Client: The target is an SMI1/KNR4 family protein from Pseudonocardiaceae.

Target sequence: MQGCCGPLRHPVPHVRSEESVKEWPTGLQDELLRVGWSPERRVDTSEWRSIFEPHGLEMFPAAEDFLSRFGGLSFEKRPNGVDSYCFQFELDPRLCAGEEDLFLDWGKTMGKAWFPLGEYDNSRFFLAIDEDAVIYTAVNWIARFGRGVEGLAAIVFGVLPEPLEIDAVED

Starting minibinder: MNLRKEMMKALEEKGFDGYPRIVGTIARGVDNVKTEEEALKVFDKVLEEFDVEDEELREILRETLKEVLRQ

Folding the sequences together gives this model.
């Protein structure tokens, strides 16, 4: 009988800590499972990196972590969200190809690097993540959903994002 | 006149702000042709490819295209 299980297994090598699924927003895991996610899901992000990094959009660790777990998922419009119905959205950075200058400009406005995530509300708005894992939607204005899985849950459950005040300081 | 800028402005004025990928695709396609007739054919093809069914959205974009092309 060997029971050395867990010996030393290992400290995790320097990764940013990932949240335990048990501490995720209530109901998020069930909705992710309905669209094909699983706790072990890892997807290859190299195509998205190769599309955007030549244009100045680096896939920083927060973007890599989020996209490796959730990239490729999409949700149809669903009724009975928290603030409204739950909007359709798709986590596919390729939908943002050709519009890299918008993401560079939005990152400059917000003072942090941004990376594209996909589209929200049937191609109406883009989705993005910043280097601190905060998720946004944006066009002529910017609105914030939240960090990491809390931001994802806001989108999934129809919480409207918080509009950000764009430079209220007069010059 | 910048077609992308005018389309995004027209959409915003009518409460349809958004659709940057559709607008950008139209603008890039229109830059590759020389006549209004060709530009309108590109426009129609893009709307079909994106399956744009909202008639008000289509009309805002079409009228803006015509206005820009006729200047």
């Amino acid at each position: 009988m060997q029971g050395c299980c867990g010996p030393l297994r290992h400290p995790v090598p320097h990764v940013r800590s990932e949240e335990s699924v048990k501490e995720w927003p209530t109901g998020l895991q069930d909705e992710l499972l309905r669209v094909g996610w699983s706790p072990e899901r890892r997807v290859d992000t190299s195509e998205w990196r190769s599309i955007f990094e030549p244009h100045g959009l680096e896939m920083f660790p927060a973007a890599e972590d989020f996209l490796s777990r959730f990239g490729g998922l999409s949700f149809e419009k669903r009724p009975n969200g928290v603030d409204s119905y739950c909007f359709q959205f798709e986590l596919d950075p390729r939908l943002c190809a050709g519009e890299e200058d918008l993401f560079l400009d939005w990152g400059k406005t917000m003072g942090k690097a941004w990376f594209p995530l996909g589209e929200y509300d049937n191609s109406r708005f883009f989705l993005a993540i910043d280097e601190d894992a905060v998720i946004y939607t944006a066009v002529n204005w910017i609105a914030r959903f939240g960090r990491g899985v809390e931001g994802l849950a806001a989108i999934v459950f129809g919480v409207l994002p918080e509009p950000l005040e764009i430079d209220a300081v007069e010059d | 006149m910048n077609l992308r800028k005018e389309m995004m402005k027209a959409l915003e004025e009518k409460g349809f702000d958004g659709y940057p990928r559709i607008v950008g695709t139209i603008a890039r396609g229109v830059d590759n042709v020389k006549t209004e007739e060709e530009a309108l054919k590109v426009f129609d093809k893009v709307l079909e490819e994106f399956d744009v069914e909202d008639e008000e959205l289509r009309e805002i974009l079409r009228e803006t295209l015509k206005e820009v092309l006729r200047q």

Consultant: All structures and binding effects here are computed predictions, unchecked by experiment.

Client: What does the first step, G18N in the binder's loop, do?

Consultant: It brings a large predicted loss. G18 lies lightly against target R124, F125 and V139, and with asparagine the binder has no reliable placement. The loop probably needs glycine's small size or backbone freedom. The starting design remains the parent, the best so far and the basis for each replacement.

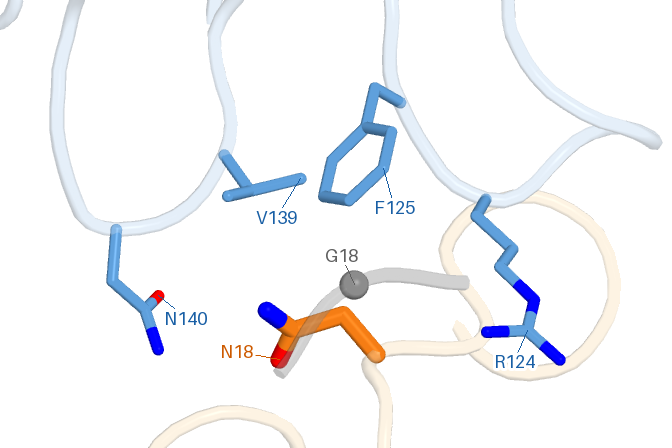
G18N near target R124, F125, V139 and N140, with the old side chain gray, the new orange and the target's residues blue. The close-ups each come from a single predicted structure, whose polar contacts are dashed; a bond that most other predictions lack is treated as absent in the text.

Client: And F50E, in the binder's third helix?

Consultant: Computed binding goes up sharply, making this the parent. F50 only grazes target S123, and glutamate has no steady partner. Elsewhere, binder R4 now rests against target L102 and binder K5 forms salt bridges with target D101 and D105, although binder D17 loses its backbone hydrogen bond to target R124. The benefit appears indirect.

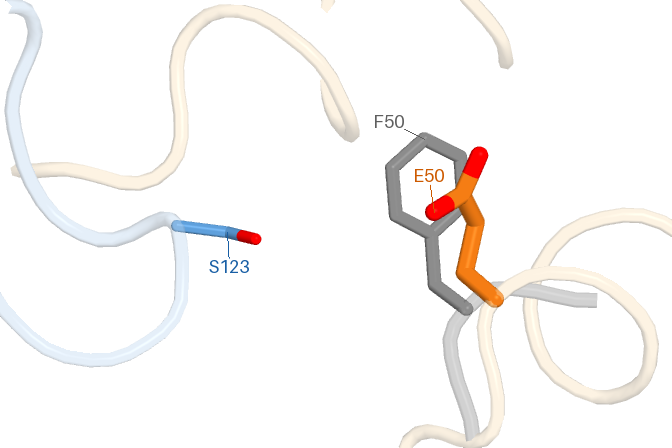
F50E beside target S123.

Client: What about F16E in the binder's loop?

Consultant: It comes out behind in the prediction. Neither residue has a lasting target contact. Binder D17 gains packing against target F125, but the salt bridges from binder K5 disappear, which may account for the loss.

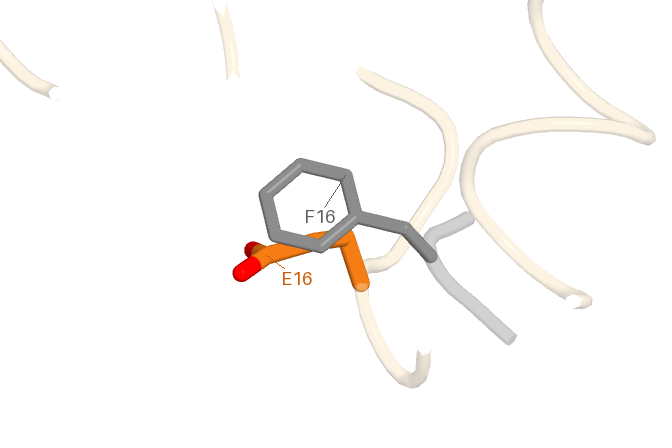
F16E, with no target residue near enough to draw.

Client: How does P20R, in the binder's second helix, fare?

Consultant: It is predicted to be strongly deleterious. Proline sits against target F126, whereas the arginine variant finds no dependable pose. A long, charged side chain probably fits this hydrophobic patch poorly.

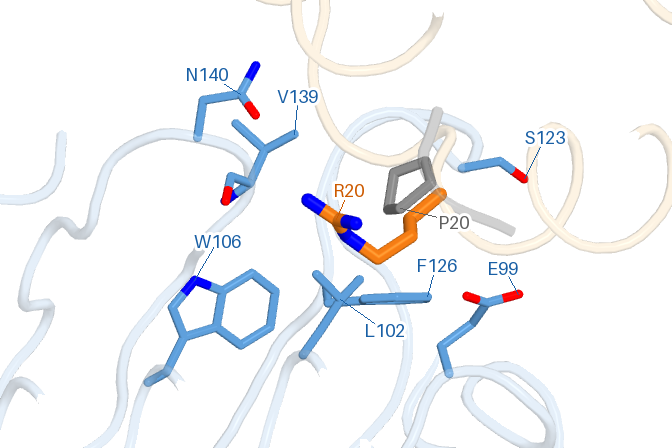
P20R overlaid on the parent's pose, near target L102, W106, F126 and V139.

Client: And I22D, in the same helix?

Consultant: This is expected to be a much weaker binder. I22 only brushes target S123, yet aspartate leaves the docking uncertain. That slight contact explains little, so isoleucine may instead support the binder's own fold.

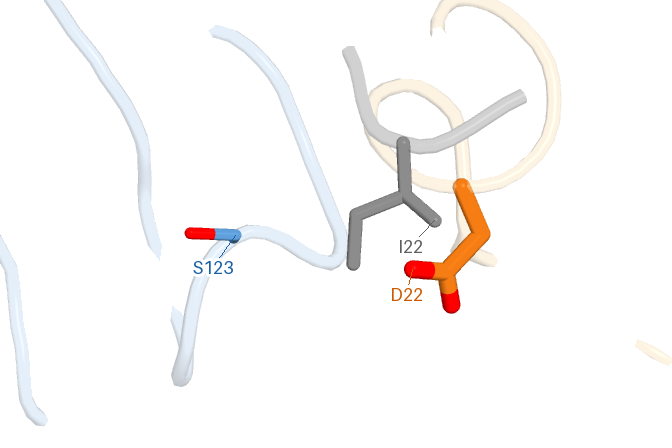
I22D beside target S123.

Client: What happens with D17H in the binder's loop?

Consultant: Computed binding falls steeply. Aspartate hydrogen-bonds to target W141, while histidine merely skims that residue, R124 and F125. Binder K5 also loses its bridge to target D101. A carboxylate is a good acceptor for tryptophan's ring NH, and histidine seems unable to stand in.

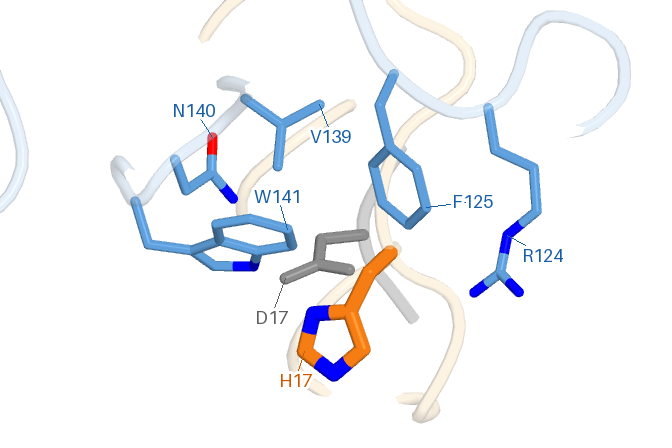
D17H near target R124, F125 and W141.

Client: And D17L at that position?

Consultant: Another large predicted loss. Leucine lies against target F125, but the hydrogen bond to target W141 goes, as does the bridge from binder K5 to target D101. Hydrophobic packing apparently cannot make up for them.

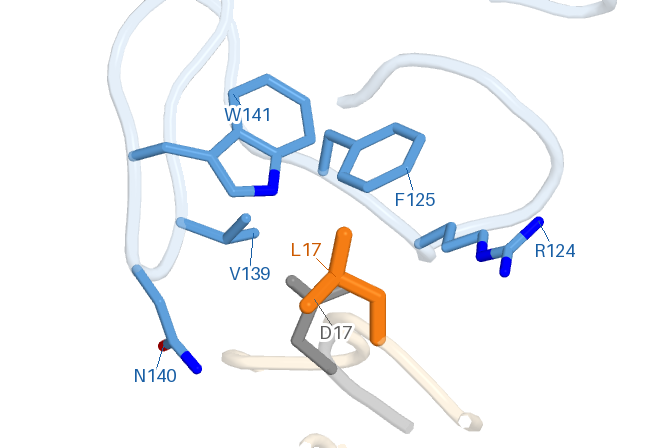
D17L near target R124, F125 and W141.

Client: What does R4E do in the binder's first helix?

Consultant: It comes out far behind in the prediction. R4 forms salt bridges with target E99 and D101 and leans on L102. With glutamate, no convincing complex emerges, plausibly because this acidic patch repels it.

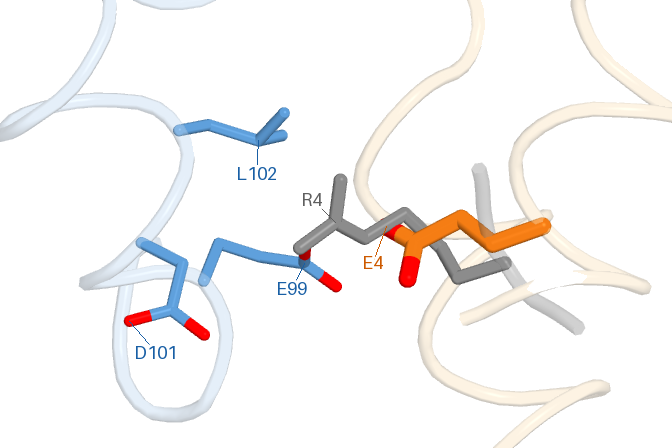
R4E facing target E99, D101 and L102.

Client: How about I22Q, in the binder's second helix?

Consultant: It is predicted to be highly deleterious. Glutamine turns a glancing contact with target S123 into a hydrogen bond to its backbone, and binder D17 regains its backbone bond to target R124. However, binder K5 loses its salt bridges. Together with I22D, this suggests that the position needs a hydrophobic side chain.

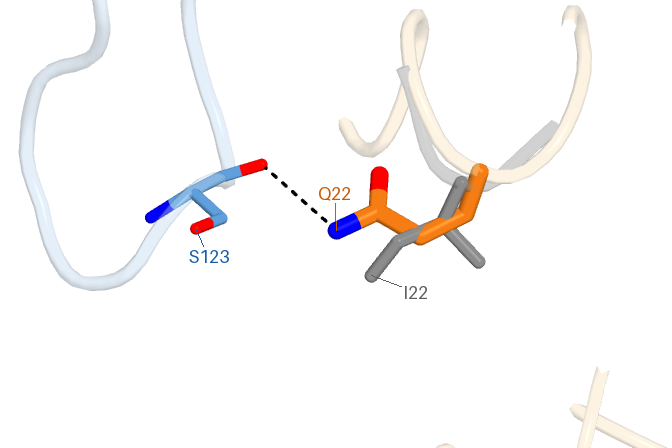
I22Q beside target S123.

Client: This step combines K5V and E12I in the binder's first helix with P20E in the second. What follows?

Consultant: A large predicted loss, with no trustworthy pose. In the parent, K5 pairs with target D101 and D105, E12 rests on target N140, and P20 on target F126. Removing a positive charge near acids and adding a negative one beside an aromatic ring could both hurt, but their effects cannot be separated.

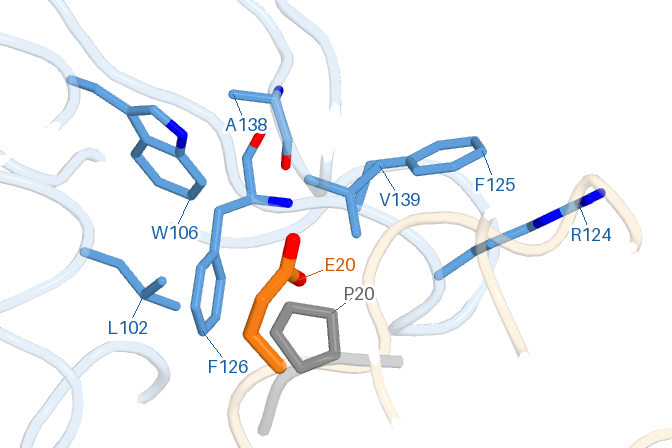
P20E overlaid on the parent's pose, near target L102, W106, F126 and V139.

Client: And Y19W in the binder's loop?

Consultant: Computed binding goes down. Tryptophan keeps tyrosine's packing and backbone-to-backbone hydrogen bond with target R124, but not its packing against S123. Binder D17 regains its backbone bond to target R124, while binder R4 loses its bridge to target D101 and K5 loses its bridges too. The larger ring may shift how the binder sits.

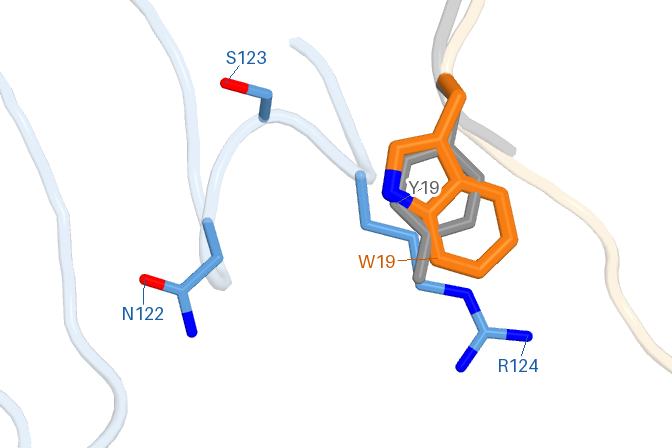
Y19W near target N122, S123 and R124.

Client: What about K5L, E12I and R21P, across the binder's first two helices?

Consultant: The variant is expected to bind far more weakly, and its placement is unresolved. Besides replacing K5 and E12, it removes binder R21, which lies against target L95, E119 and F126, forms a salt bridge with E119 and hydrogen-bonds to S123. Proline cannot supply those polar interactions and may distort the helix, though no replacement is isolated here.

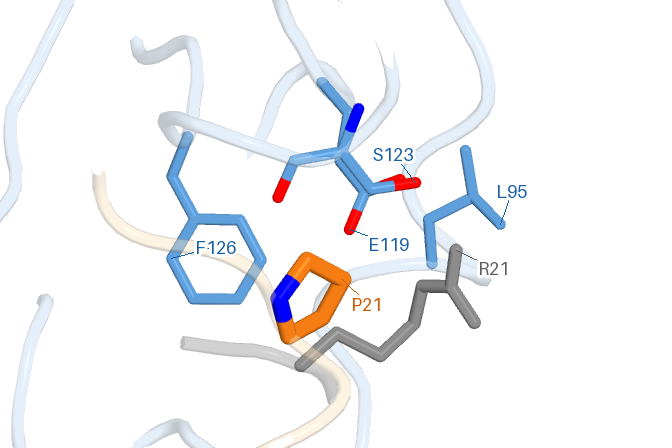
R21P overlaid on the parent's pose, near target L95, E119, S123 and F126.

Client: And E12T, G18M and R21T, in and around the binder's loop?

Consultant: Together they fall far behind in the prediction, without a settled pose. Threonine is probably too short to replace R21 at target E119, methionine may crowd the loop near target R124, and E12's packing on target N140 may suffer. Any of these could contribute.

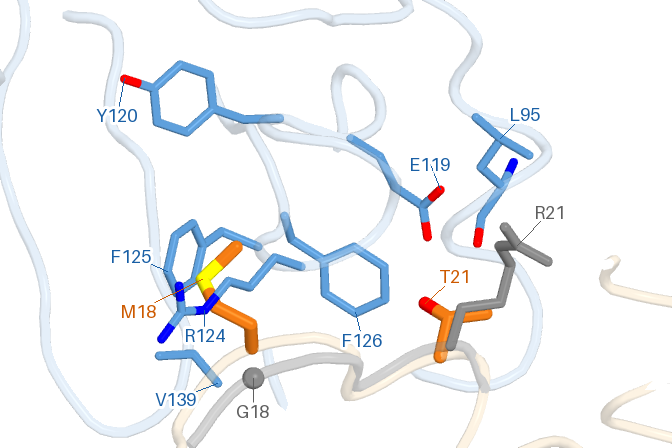
R21T and G18M overlaid on the parent's pose, near target L95, E119, R124 and F126.

Client: What does E12Y do alone, in the binder's first helix?

Consultant: It is predicted to be beneficial, and joins F50E in the parent. Tyrosine rests against target N140 as glutamate does, and binder M8 gains contact with target V139. The ring may help seat this helix against the target.

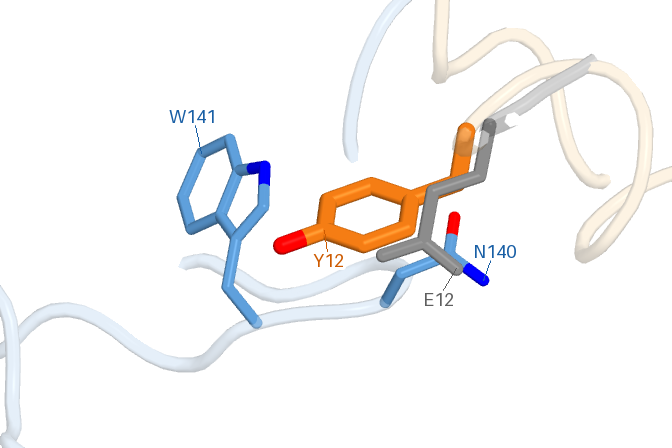
E12Y near target N140 and W141.

Client: How about D17N in the binder's loop, with R21K and R28I in its second helix?

Consultant: Computed binding drops greatly, and the complex becomes uncertain. In this parent, D17 hydrogen-bonds to target R124 and W141, and R21 engages target L95, E119, S123 and F126. Binder R28 lies against target G98, hydrogen-bonds to its backbone and forms a salt bridge with E99. Isoleucine cannot make those polar contacts, and lysine lacks arginine's flat, hydrogen-bonding head, but each replacement's share is unknown.

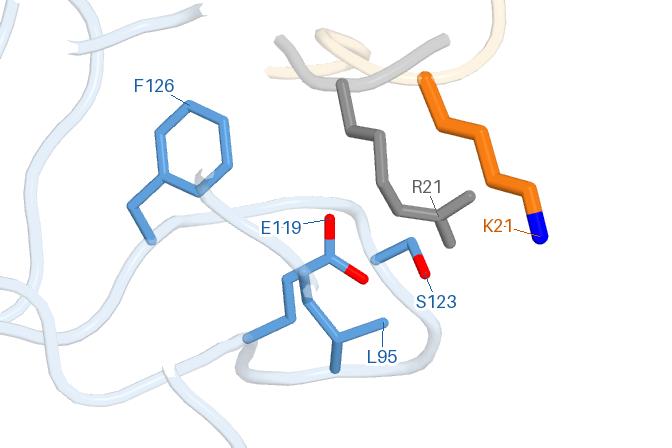
R21K near target L95, E119, S123 and F126.

Client: What does the loop replacement F16E do on this parent?

Consultant: Again it gives a predicted loss. Glutamate just reaches target R124, where phenylalanine has no steady contact, but binder K5 loses its bridge to target D105 and binder M8 its packing on target L102. A glancing approach to arginine seems too little compensation.

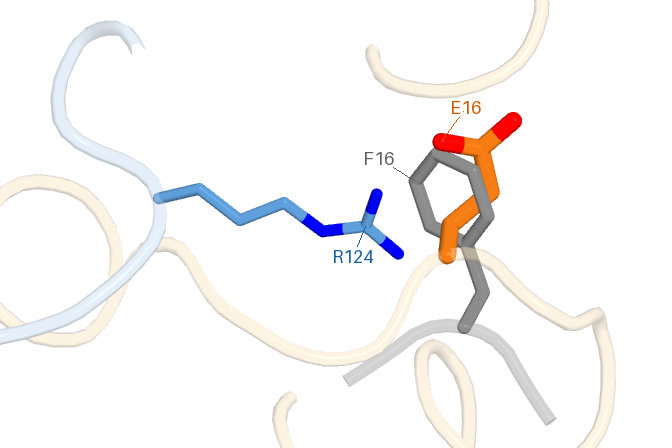
F16E beside target R124.

Client: And Y12D in the binder's first helix, with F16E and D17G in the loop?

Consultant: This comes out ahead in the prediction and becomes the parent. D12 keeps the packing on target N140 and takes over hydrogen bonding to target W141 from D17. G17 only skims target R124 and F125, losing aspartate's backbone bond to R124, but binder E16 and G18 gain backbone bonds to that arginine. Glycine may let the loop rearrange while D12 satisfies W141. Since F16E alone is deleterious, the credit belongs to the combination.

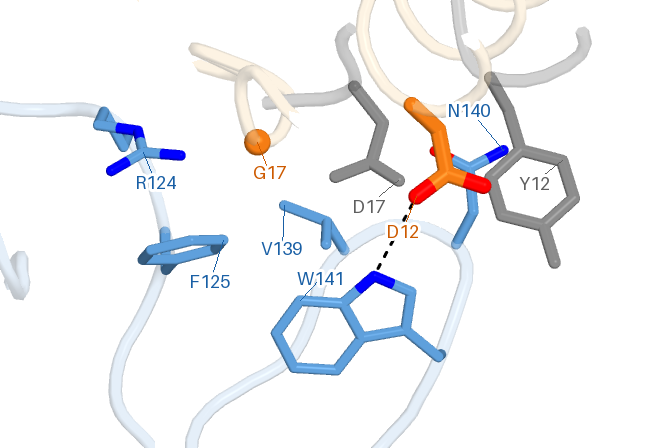
D17G and Y12D near target R124, F125, N140 and W141.

Client: What about R4Y, in the binder's first helix?

Consultant: It is expected to be a far weaker binder, with no credible pose, so the parent stays. Tyrosine might cover target L102 but cannot reproduce arginine's salt bridges with target E99 and D101. As with R4E, positive charge appears important.

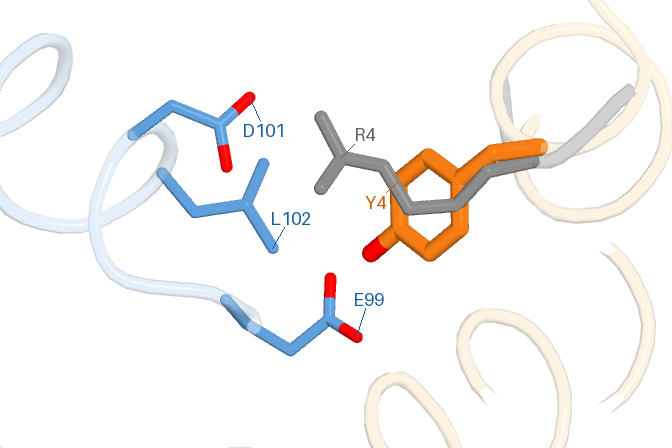
R4Y overlaid on the parent's pose, near target E99, D101 and L102.

Client: Which design is best overall?

Consultant: The one carrying E12D, F16E, D17G and F50E. It shows a large predicted gain over the start, with a confidently modeled interface.

Final sequence: MNLRKEMMKALDEKGEGGYPRIVGTIARGVDNVKTEEEALKVFDKVLEEEDVEDEELREILRETLKEVLRQ

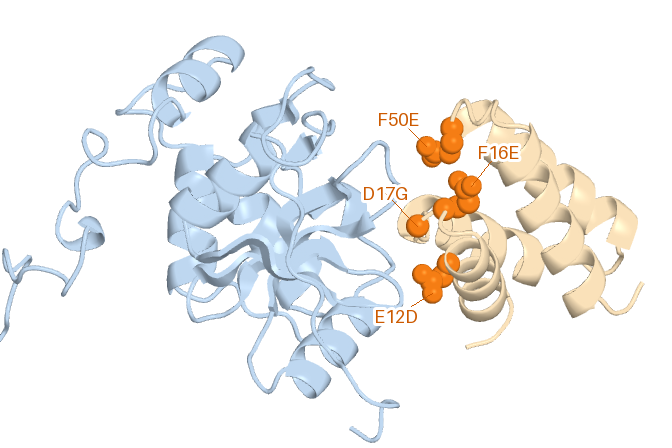
The final complex, with the target pale blue, the binder pale orange and side chains that differ from the start as orange spheres.

Client: What does this target want from a binder?

Consultant: The predictions favor arginines facing its acidic residues: binder R4 at target E99 and D101, R21 at target E119, and R28 at target E99. They also favor nonpolar packing, with binder M8 against target L102 and V139, and compact P20 against target F126 and V139.

In the preferred binder loop, G15, E16, G18 and Y19 hold target R124 through backbone hydrogen bonds, with glycine favored at 18 and tyrosine over tryptophan at 19. Target W141 seems to want an aspartate partner, from binder position 17 or, with the remodeled loop, position 12. Glutamate is favored over phenylalanine at binder position 50, apparently indirectly.

The predictions argue against removing the binder's positive charge at 4, putting charge at 20 or polar residues at 22, and giving up the hydrogen bond to target W141 without a substitute.